# Mutational analysis of an antibody Fv against an IS200/IS605 family transposase

The starting design was an antibody Fv modelled against a bacterial IS200/IS605 family transposase, with heavy-chain CDR-H3 lying between two helical stretches of the target. All structures and binding effects described here were computed, not measured.

Target sequence: MPHRSFSKIYLHITWHTKENRPLIDQKSLKSLQQLVRIRCEIEREVQFITFGGYQNYVHLAVKIPPTLNISKWIGEIKGYTSHELTTRTQTKQFSWQEGYGVVSFSSRDFNMIVNYVENQEEHHQSNNLFDNLEKITE

Starting design: VH: EVQLQESGPGLVKPSQSLSLTCTVTGYSITGWFEWNWLRQLPGNKLEWMGYITTSGDTEYNPSLKRRISITRDTSKNQFFLQLNSVTTEDTATYYCARSRVSLVNYFSYWGQGTSVTVSS VL: DIQMTQTTSSLSASLGDRVTISCRASQDIDSMLNWYQQKPDGTVKLLIYYAQVLKSGVPSRFSGSGSGTDYSLTISNLDQDDIATYFCQQGYSEPFTFGGGTKLEIK

Predicted starting complex, target first:
């Protein structure tokens, strides 16, 4: 029998290319967006919101179920995207840096977070960065 | 602030080519965006025509693919629309617009629009 | 091609009212639905993308909702500046397509 529960968990997730090298161009960013959306869609109760990035990092906003193993799931996304990107784009030196940053956000901050993710190039060029969104694990 | 401005002739004869220029200020067209042409046909019918990317790659609406060409001049920070073999059905207001590199395409900045009439 | 339908072509309301404009896609577009405002002078601005995300600088009295095939734009506390035609647009797949527009008038 299906079970009903209420869950509203939004995550902002970020990770970087190996050694912060500028390995992402416009074509590979489009590929990454498609690959990440696919990984979100195949995961039960995960809702893709948006994905953005720049030359050496990416940001993902999602809604997740409370049962999701976040660290395993992020690892799977990073492994999948690294493999597929190398194969599809013939980018021989593409790899992700170990680690990631994840923070939750409320529905009140939804617009601010999504706008931040969507406008990465403008935020970095204007030096308008949110420290809590740029942190990664260490 | 990014601004886009369309320019070109407002009257074109049938069977000729329509040529428009979009002049961009406040951002380089070699940056991380797609540079689009759209038009509004009579009856509020907005139509996406195509775009050119940072690398110069183009994508066109299949309905126009055999007649349309989008090009650019990066030294002048301009991109161009050419629509060949026009008919009166190509009478519209033409817009240039910037879109993001994103799975969902949305047009974040628009030019002010230029009216083009195709008639003899 | 994905058809976008705005069944209401014209809508009249009073200042301060709350209005809702509907948009339907011919297939599921996974919330990849955008809203635009076209002023009477022809200028166009993005209001909302991803169905519910308010573009920076857009007043919070604008909001979007919906999923799947059915989407709505809501304008609360209607203002004189809201006299415009509102378009939905799917950004899911090429060719990107627009609804027929809903013209909002203040009576």
């Amino acid at each position: 029998m299906p079970h009903r529960s209420f869950s509203k968990i939004y995550l902002h997730i970020t990770w970087h290319t190996k050694e912060n090298r500028p390995l992402i161009d416009q074509k590979s960013l489009k590929s990454l967006q498609q690959l990440v959306r696919i990984r979100c869609e195949i995961e039960r109760e995960v809702q893709f919101i948006t994905f953005g990035g720049y030359q050496n990092y990416v940001h993902l906003a999602v809604k997740i179920p409370p049962t999701l193993n976040i660290s395993k799931w992020i690892g799977e996304i990073k492994g999948y995207t690294s493999h597929e990107l190398t194969t599809r784009t013939q980018t021989k030196q593409f790899s992700w840096q170990e680690g990631y940053g994840v923070v939750s956000f409320s529905s009140r901050d939804f617009n601010m977070i999504v706008n931040y993710v969507e406008n990465q190039e403008e935020h970095h060029q204007s030096n308008n960065l949110f420290d809590n969104l740029e942190k990664i694990t260490e | 602030e990014v601004q886009l401005q369309e320019s070109g002739p407002g009257l074109v004869k049938p069977s000729q080519s329509l040529s428009l220029t979009c002049t961009v200020t406040g951002y380089s067209i070699t940056g991380w965006f797609e540079w689009n042409w759209l038009r509004q046909l009579p009856g509020n019918k907005l139509e996406w025509m195509g775009y050119i990317t940072t690398s110069g790659d183009t994508e066109y609406n299949p309905s126009l693919k055999r007649r349309i060409s989008i090009t650019r001049d990066t030294s002048k920070n301009q991109f161009f629309l050419q629509l060949n073999s026009v008919t009166t059905e190509d009478t519209a207001t033409y817009y240039c617009a910037r879109s993001r590199v994103s799975l969902v395409n949305y047009f974040s900045y628009w030019g002010q629009g230029t009216s083009v009439t195709v008639s003899s | 091609d994905i058809q976008m339908t705005q069944t209401t072509s014209s809508l009249s309301a009073s200042l301060g009212d709350r209005v809702t404009i509907s948009c339907r896609a011919s297939q599921d577009i996974d919330s990849m639905l955008n809203w635009y405002q076209q002023k009477p002078d022809g200028t166009v601005k993005l209001l909302i993308y991803y169905a519910q995300v308010l573009k920076s600088g857009v007043p919070s009295r604008f909001s979007g909702s919906g999923s799947g095939t059915d989407y709505s734009l809501t304008i609360s506390n209607l203002d004189q500046d809201d006299i415009a035609t509102y378009f939905c647009q799917q950004g899911y797949s090429e060719p990107f397509t627009f609804g027929g527009g809903t013209k909002l008038e203040i009576k």

Numbering is sequential along each chain. Heavy-chain CDR-H1 and CDR-H2 sat near target Q26, while CDR-H3 reached from target L29–R37 to the acidic E118, E121 and E122. Light-chain CDR-L2 lay along target N111–E118. Each trial was compared with the best design so far, termed the parent.

## Trial 1. Heavy-chain L103Y + Y106T

In CDR-H3, L103 packed against target Q33, Q34, R37 and F48, and Y106 hydrogen-bonded to target E118. The L103Y + Y106T variant was predicted to bind about as well as the parent and was not retained. Y103 kept most of the packing and hydrogen-bonded to R37 and, through its backbone, to E118. T106 made no stable contact, so gains and losses may have cancelled.

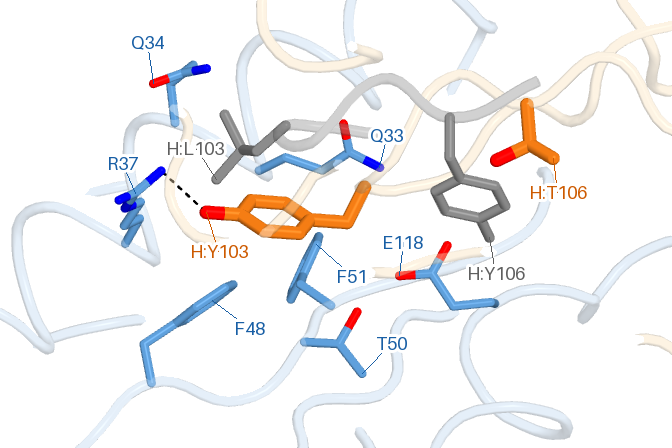
Heavy-chain L103Y + Y106T near target Q33, R37, F48 and E118, with old side chains gray, new ones orange and target residues blue. Dashes in these pictures mark polar contacts in a single prediction; the discussion ignores those that don't recur across predictions.

## Trial 2. Heavy-chain R100F + V101Y

In CDR-H3, R100 formed salt bridges with target E118 and E121 and hydrogen-bonded to N119. V101 packed against target Q26, L29 and K30, with a backbone hydrogen bond to Q33. For R100F + V101Y, predicted binding worsened sharply, and the parent was kept. The complex could not be modelled reliably. Adjacent aromatic rings may have crowded the interface, although their effects were not separated.

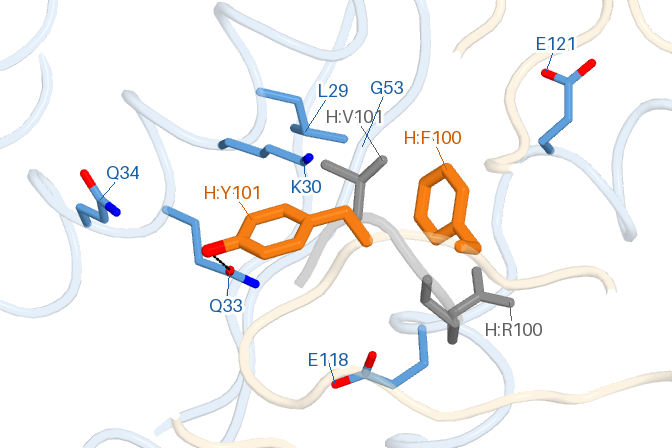
Heavy-chain R100F + V101Y near target L29, K30, Q33, E118 and E121.

## Trial 3. Heavy-chain R100Y

This mutation replaced only the arginine that engaged target E118, N119 and E121. With R100Y, the binder likely ranked far below the parent, which was retained. No dependable binding geometry emerged. Changing this position alone was thus sufficient for a large predicted loss, perhaps because a rigid ring fitted poorly where a flexible side chain had lain.

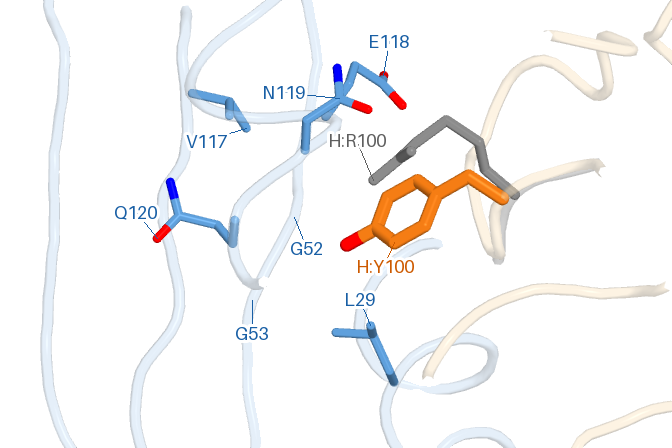
Heavy-chain R100Y near target G52, G53, E118 and N119.

## Trial 4. Heavy-chain L103D

L103 lay against target F48 and the side chains of Q33, Q34 and R37. The L103D variant was expected to bind less well and was discarded. Its placement on the target was uncertain. Although aspartate could in principle pair with R37, this patch probably favored a larger side chain with nonpolar surface.

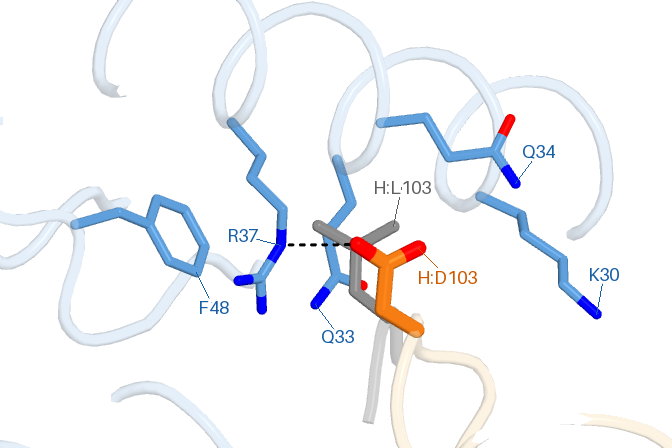
Heavy-chain L103D near target Q33, Q34, R37 and F48.

## Trial 5. Heavy-chain E34N + R100I

E34 in CDR-H1 formed a salt bridge with target K30, and R100 did so with target E118 and E121. Computed binding fell steeply for E34N + R100I, so the parent stood. The model gave no trustworthy arrangement of the chains. A bulky, branched isoleucine may have fitted poorly at position 100, but a contribution from E34N could not be excluded.

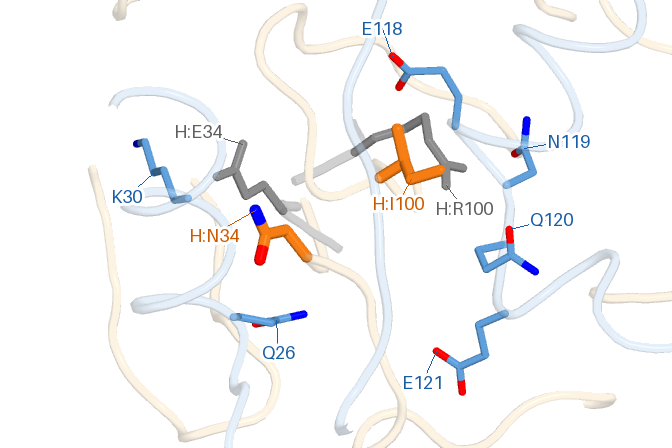
Heavy-chain E34N + R100I near target Q26, K30, E118 and E121.

## Trial 6. Heavy-chain W32M + F33K

In CDR-H1, W32 covered target I24, D25, Q26, L29, Y54 and Q55. F33 packed against target E121 and made a backbone hydrogen bond to Q26. With W32M + F33K, the binder was predicted to rank above the parent, and it became the new parent. M32 preserved packing on D25, Q26, L29 and Y54, K33 formed salt bridges with E121 and E122, and heavy-chain Y27 settled against E121. Charge complementarity may have helped, but neither mutation was tested alone in this background.

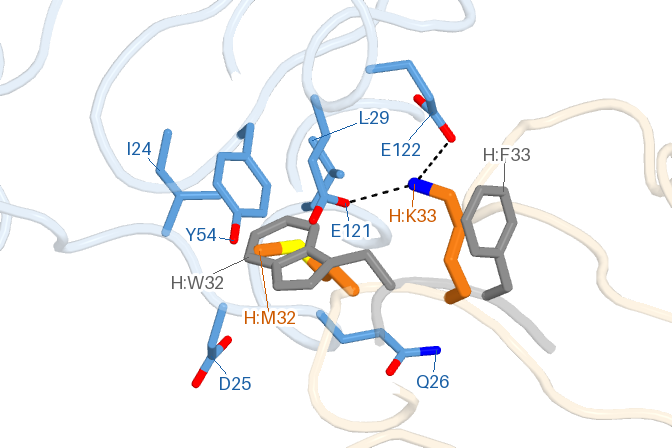
Heavy-chain W32M + F33K near target Q26, L29, Y54, E121 and E122.

## Trial 7. Heavy-chain Y51F

In the parent, Y51 of CDR-H2 hydrogen-bonded to target K30. The Y51F variant was expected to bind about equally well and was not adopted. Lacking the hydroxyl, F51 made no persistent target contact, suggesting that the bond had contributed little.

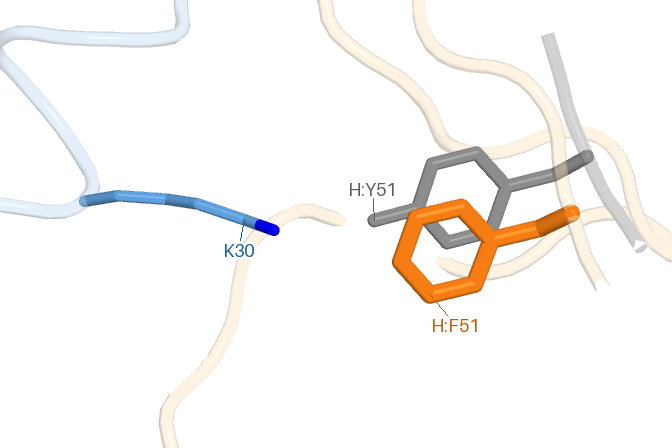
Heavy-chain Y51F near target K30.

## Trial 8. Heavy-chain K33S + light-chain S56H

Heavy-chain K33 paired with target E121 and E122, whereas light-chain S56 in CDR-L2 only grazed target N115. Predicted binding held for K33S + S56H, and the parent was unchanged. S33 made a backbone hydrogen bond to target Q26, and H56 remained marginal. The lysine salt bridges therefore appeared dispensable, at least in this combination.

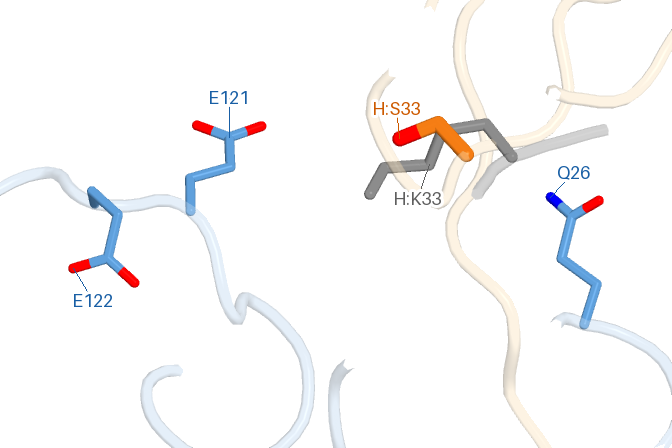
Heavy-chain K33S near target Q26, E121 and E122.

## Trial 9. Light-chain Y50K

Y50 in CDR-L2 had initially hydrogen-bonded to target E118, but in the current parent it only brushed target I49. With Y50K, the binder was predicted to outrank the parent, and the mutation was carried forward. K50 made only glancing contacts with target I49, T50, V114 and E118. These did not explain the gain, although a positive charge near E118 may have been favorable.

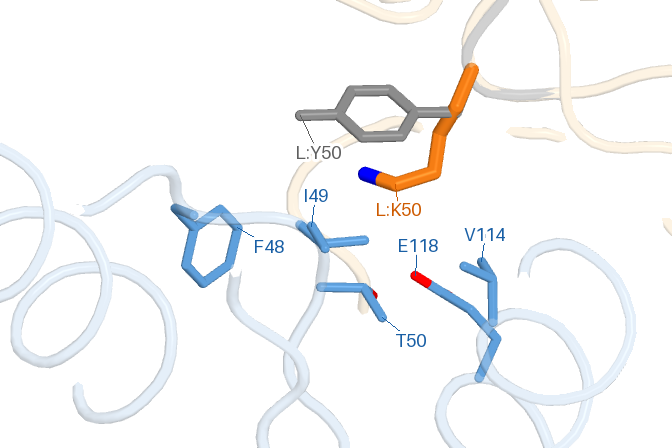
Light-chain Y50K near target I49, T50, V114 and E118.

## Trial 10. Heavy-chain V101T + L103V

V101 packed against target Q26, L29 and K30, and L103 against target Q33, Q34, R37 and F48. The V101T + L103V variant was computed to bind less well and was set aside. T101 lost the packing on Q26 and V103 that on Q34, although both made backbone hydrogen bonds to Q33. Reduced nonpolar coverage of this helix was a plausible cause, attributable to either mutation or both.

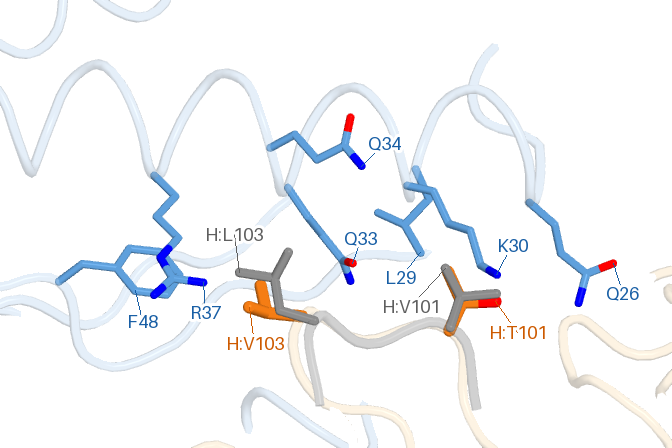
Heavy-chain V101T + L103V near target Q26, L29, Q33, Q34 and F48.

## Trial 11. Light-chain S93T

S93 in CDR-L3 had no sustained contact with the target. For S93T, predicted binding was essentially unchanged, and the parent was kept. T93 also stayed clear of the target, consistent with a conservative change outside the interface.

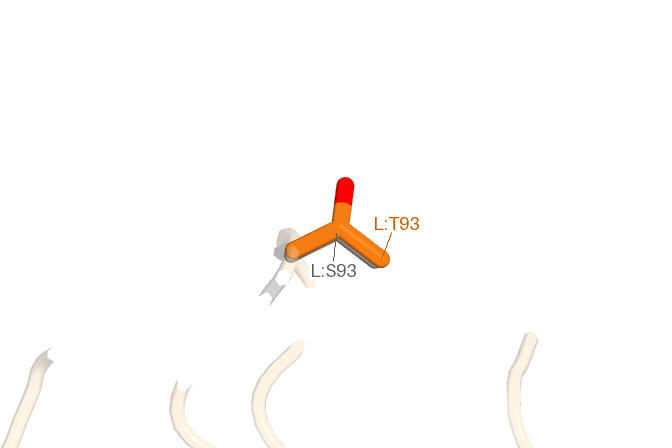
Light-chain S93T, with no target residue close enough to be drawn.

## Trial 12. Heavy-chain R100P

In this parent, R100 packed against target E118, formed a salt bridge with it and hydrogen-bonded to its backbone. With R100P, the binder likely ranked above the parent, and it took the parent's place. P100 only skimmed target E118 and N119. Heavy-chain E34 gained a hydrogen bond to target Q26, while heavy-chain K33, Y51 and T54 lost hydrogen bonds.

The contacts did not account for the improvement. Compact proline may have stabilized the CDR-H3 conformation without the bulk of phenylalanine, tyrosine or isoleucine, although those were tested in a different parent.

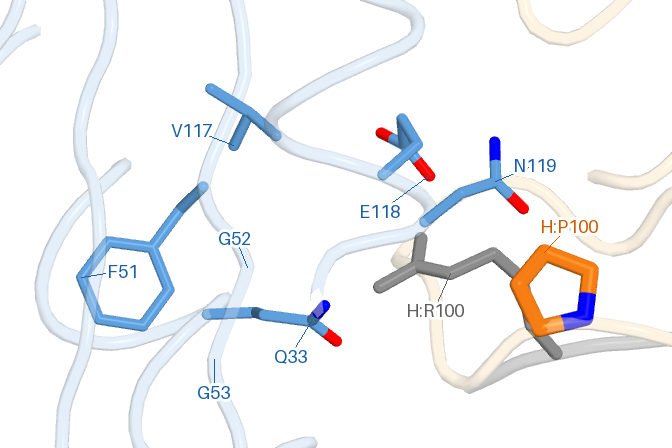
Heavy-chain R100P near target G52, G53, E118 and N119.

## Trial 13. Heavy-chain M32W

M32 packed against target D25, L29, Y54 and Q55, and this mutation restored the original tryptophan. The M32W variant was predicted to bind comparably, so methionine remained. W32 added packing on target I24 and Q26 and a backbone hydrogen bond to E121, while heavy-chain E34 and T53 lost contacts with Q26. Either large hydrophobic residue apparently sufficed.

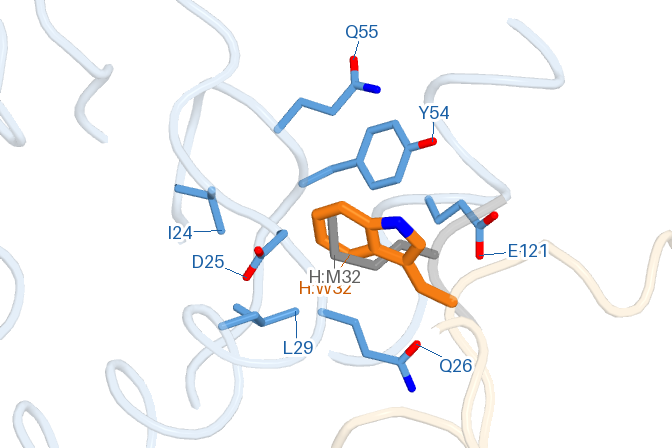
Heavy-chain M32W near target I24, Q26, L29, Y54 and Q55.

## Trial 14. Light-chain Y49K

Framework residue Y49 packed against target V114, N115 and E118 and hydrogen-bonded to N115. Modelled binding worsened for Y49K, which was not retained. K49 kept a hydrogen bond to N115, and both it and light-chain K50 formed salt bridges with E118. The ring's packing was lost, however, and was probably worth more than the added charge pairs.

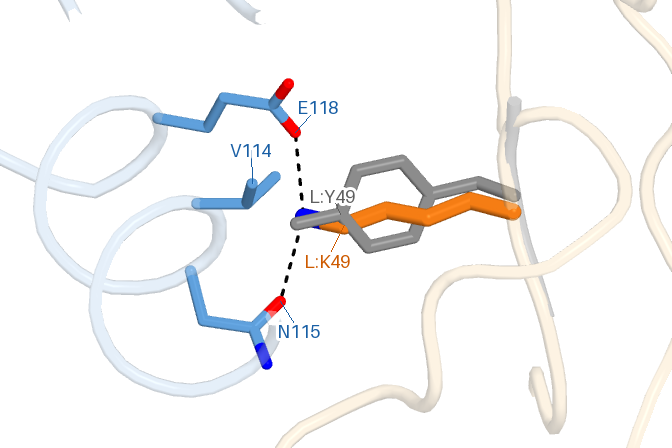
Light-chain Y49K near target V114, N115 and E118.

## Trial 15. Heavy-chain E34Y

E34 hydrogen-bonded to target Q26 and formed a salt bridge with K30. With E34Y, the binder likely ranked alongside the parent, which was kept. Y34 touched both residues only lightly, but heavy-chain K33 and T54 regained hydrogen bonds to Q26, possibly compensating.

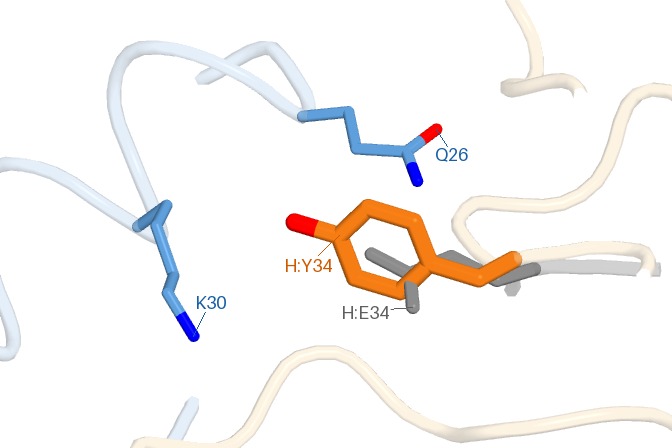
Heavy-chain E34Y near target Q26 and K30.

## Final design and target preferences

The best design carried heavy-chain W32M + F33K + R100P and light-chain Y50K. It was predicted to bind far better than the starting design, with a confidently modelled interface.

Final design: VH: EVQLQESGPGLVKPSQSLSLTCTVTGYSITGMKEWNWLRQLPGNKLEWMGYITTSGDTEYNPSLKRRISITRDTSKNQFFLQLNSVTTEDTATYYCARSPVSLVNYFSYWGQGTSVTVSS VL: DIQMTQTTSSLSASLGDRVTISCRASQDIDSMLNWYQQKPDGTVKLLIYKAQVLKSGVPSRFSGSGSGTDYSLTISNLDQDDIATYFCQQGYSEPFTFGGGTKLEIK

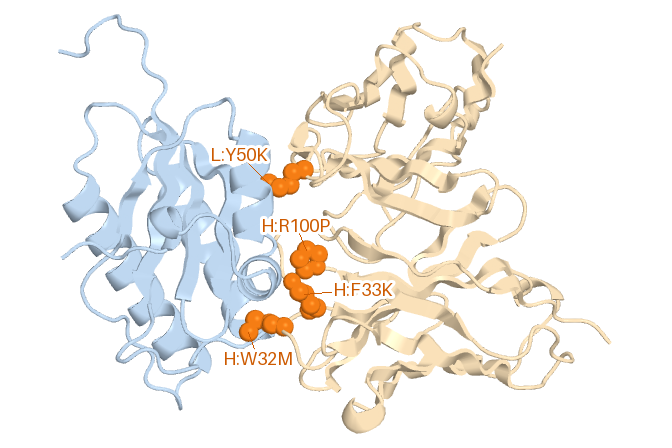
The final complex, with the target pale blue, the binder pale orange and side chains differing from the start as orange spheres.

The predictions favored well-packed hydrophobic side chains at the main contact sites: methionine or tryptophan at heavy-chain 32 over target L29 and Y54, heavy-chain V101 and L103 against target L29–R37 and F48, and light-chain Y49 on target V114–E118. Proline was preferred at heavy-chain 100, as was lysine at light-chain 50, which hydrogen-bonded to the backbone of target I49 in the final model.

Salt bridges from heavy-chain D57 and R98 and light-chain D30 to target K27, E122 and R37, respectively, were present but untested. Those from heavy-chain 33 and 34 appeared replaceable. The predictions disfavored aromatic or bulky branched residues at heavy-chain 100, the combination of threonine at heavy-chain 101 with valine at 103, and trading packing for charge at heavy-chain 103 or light-chain 49.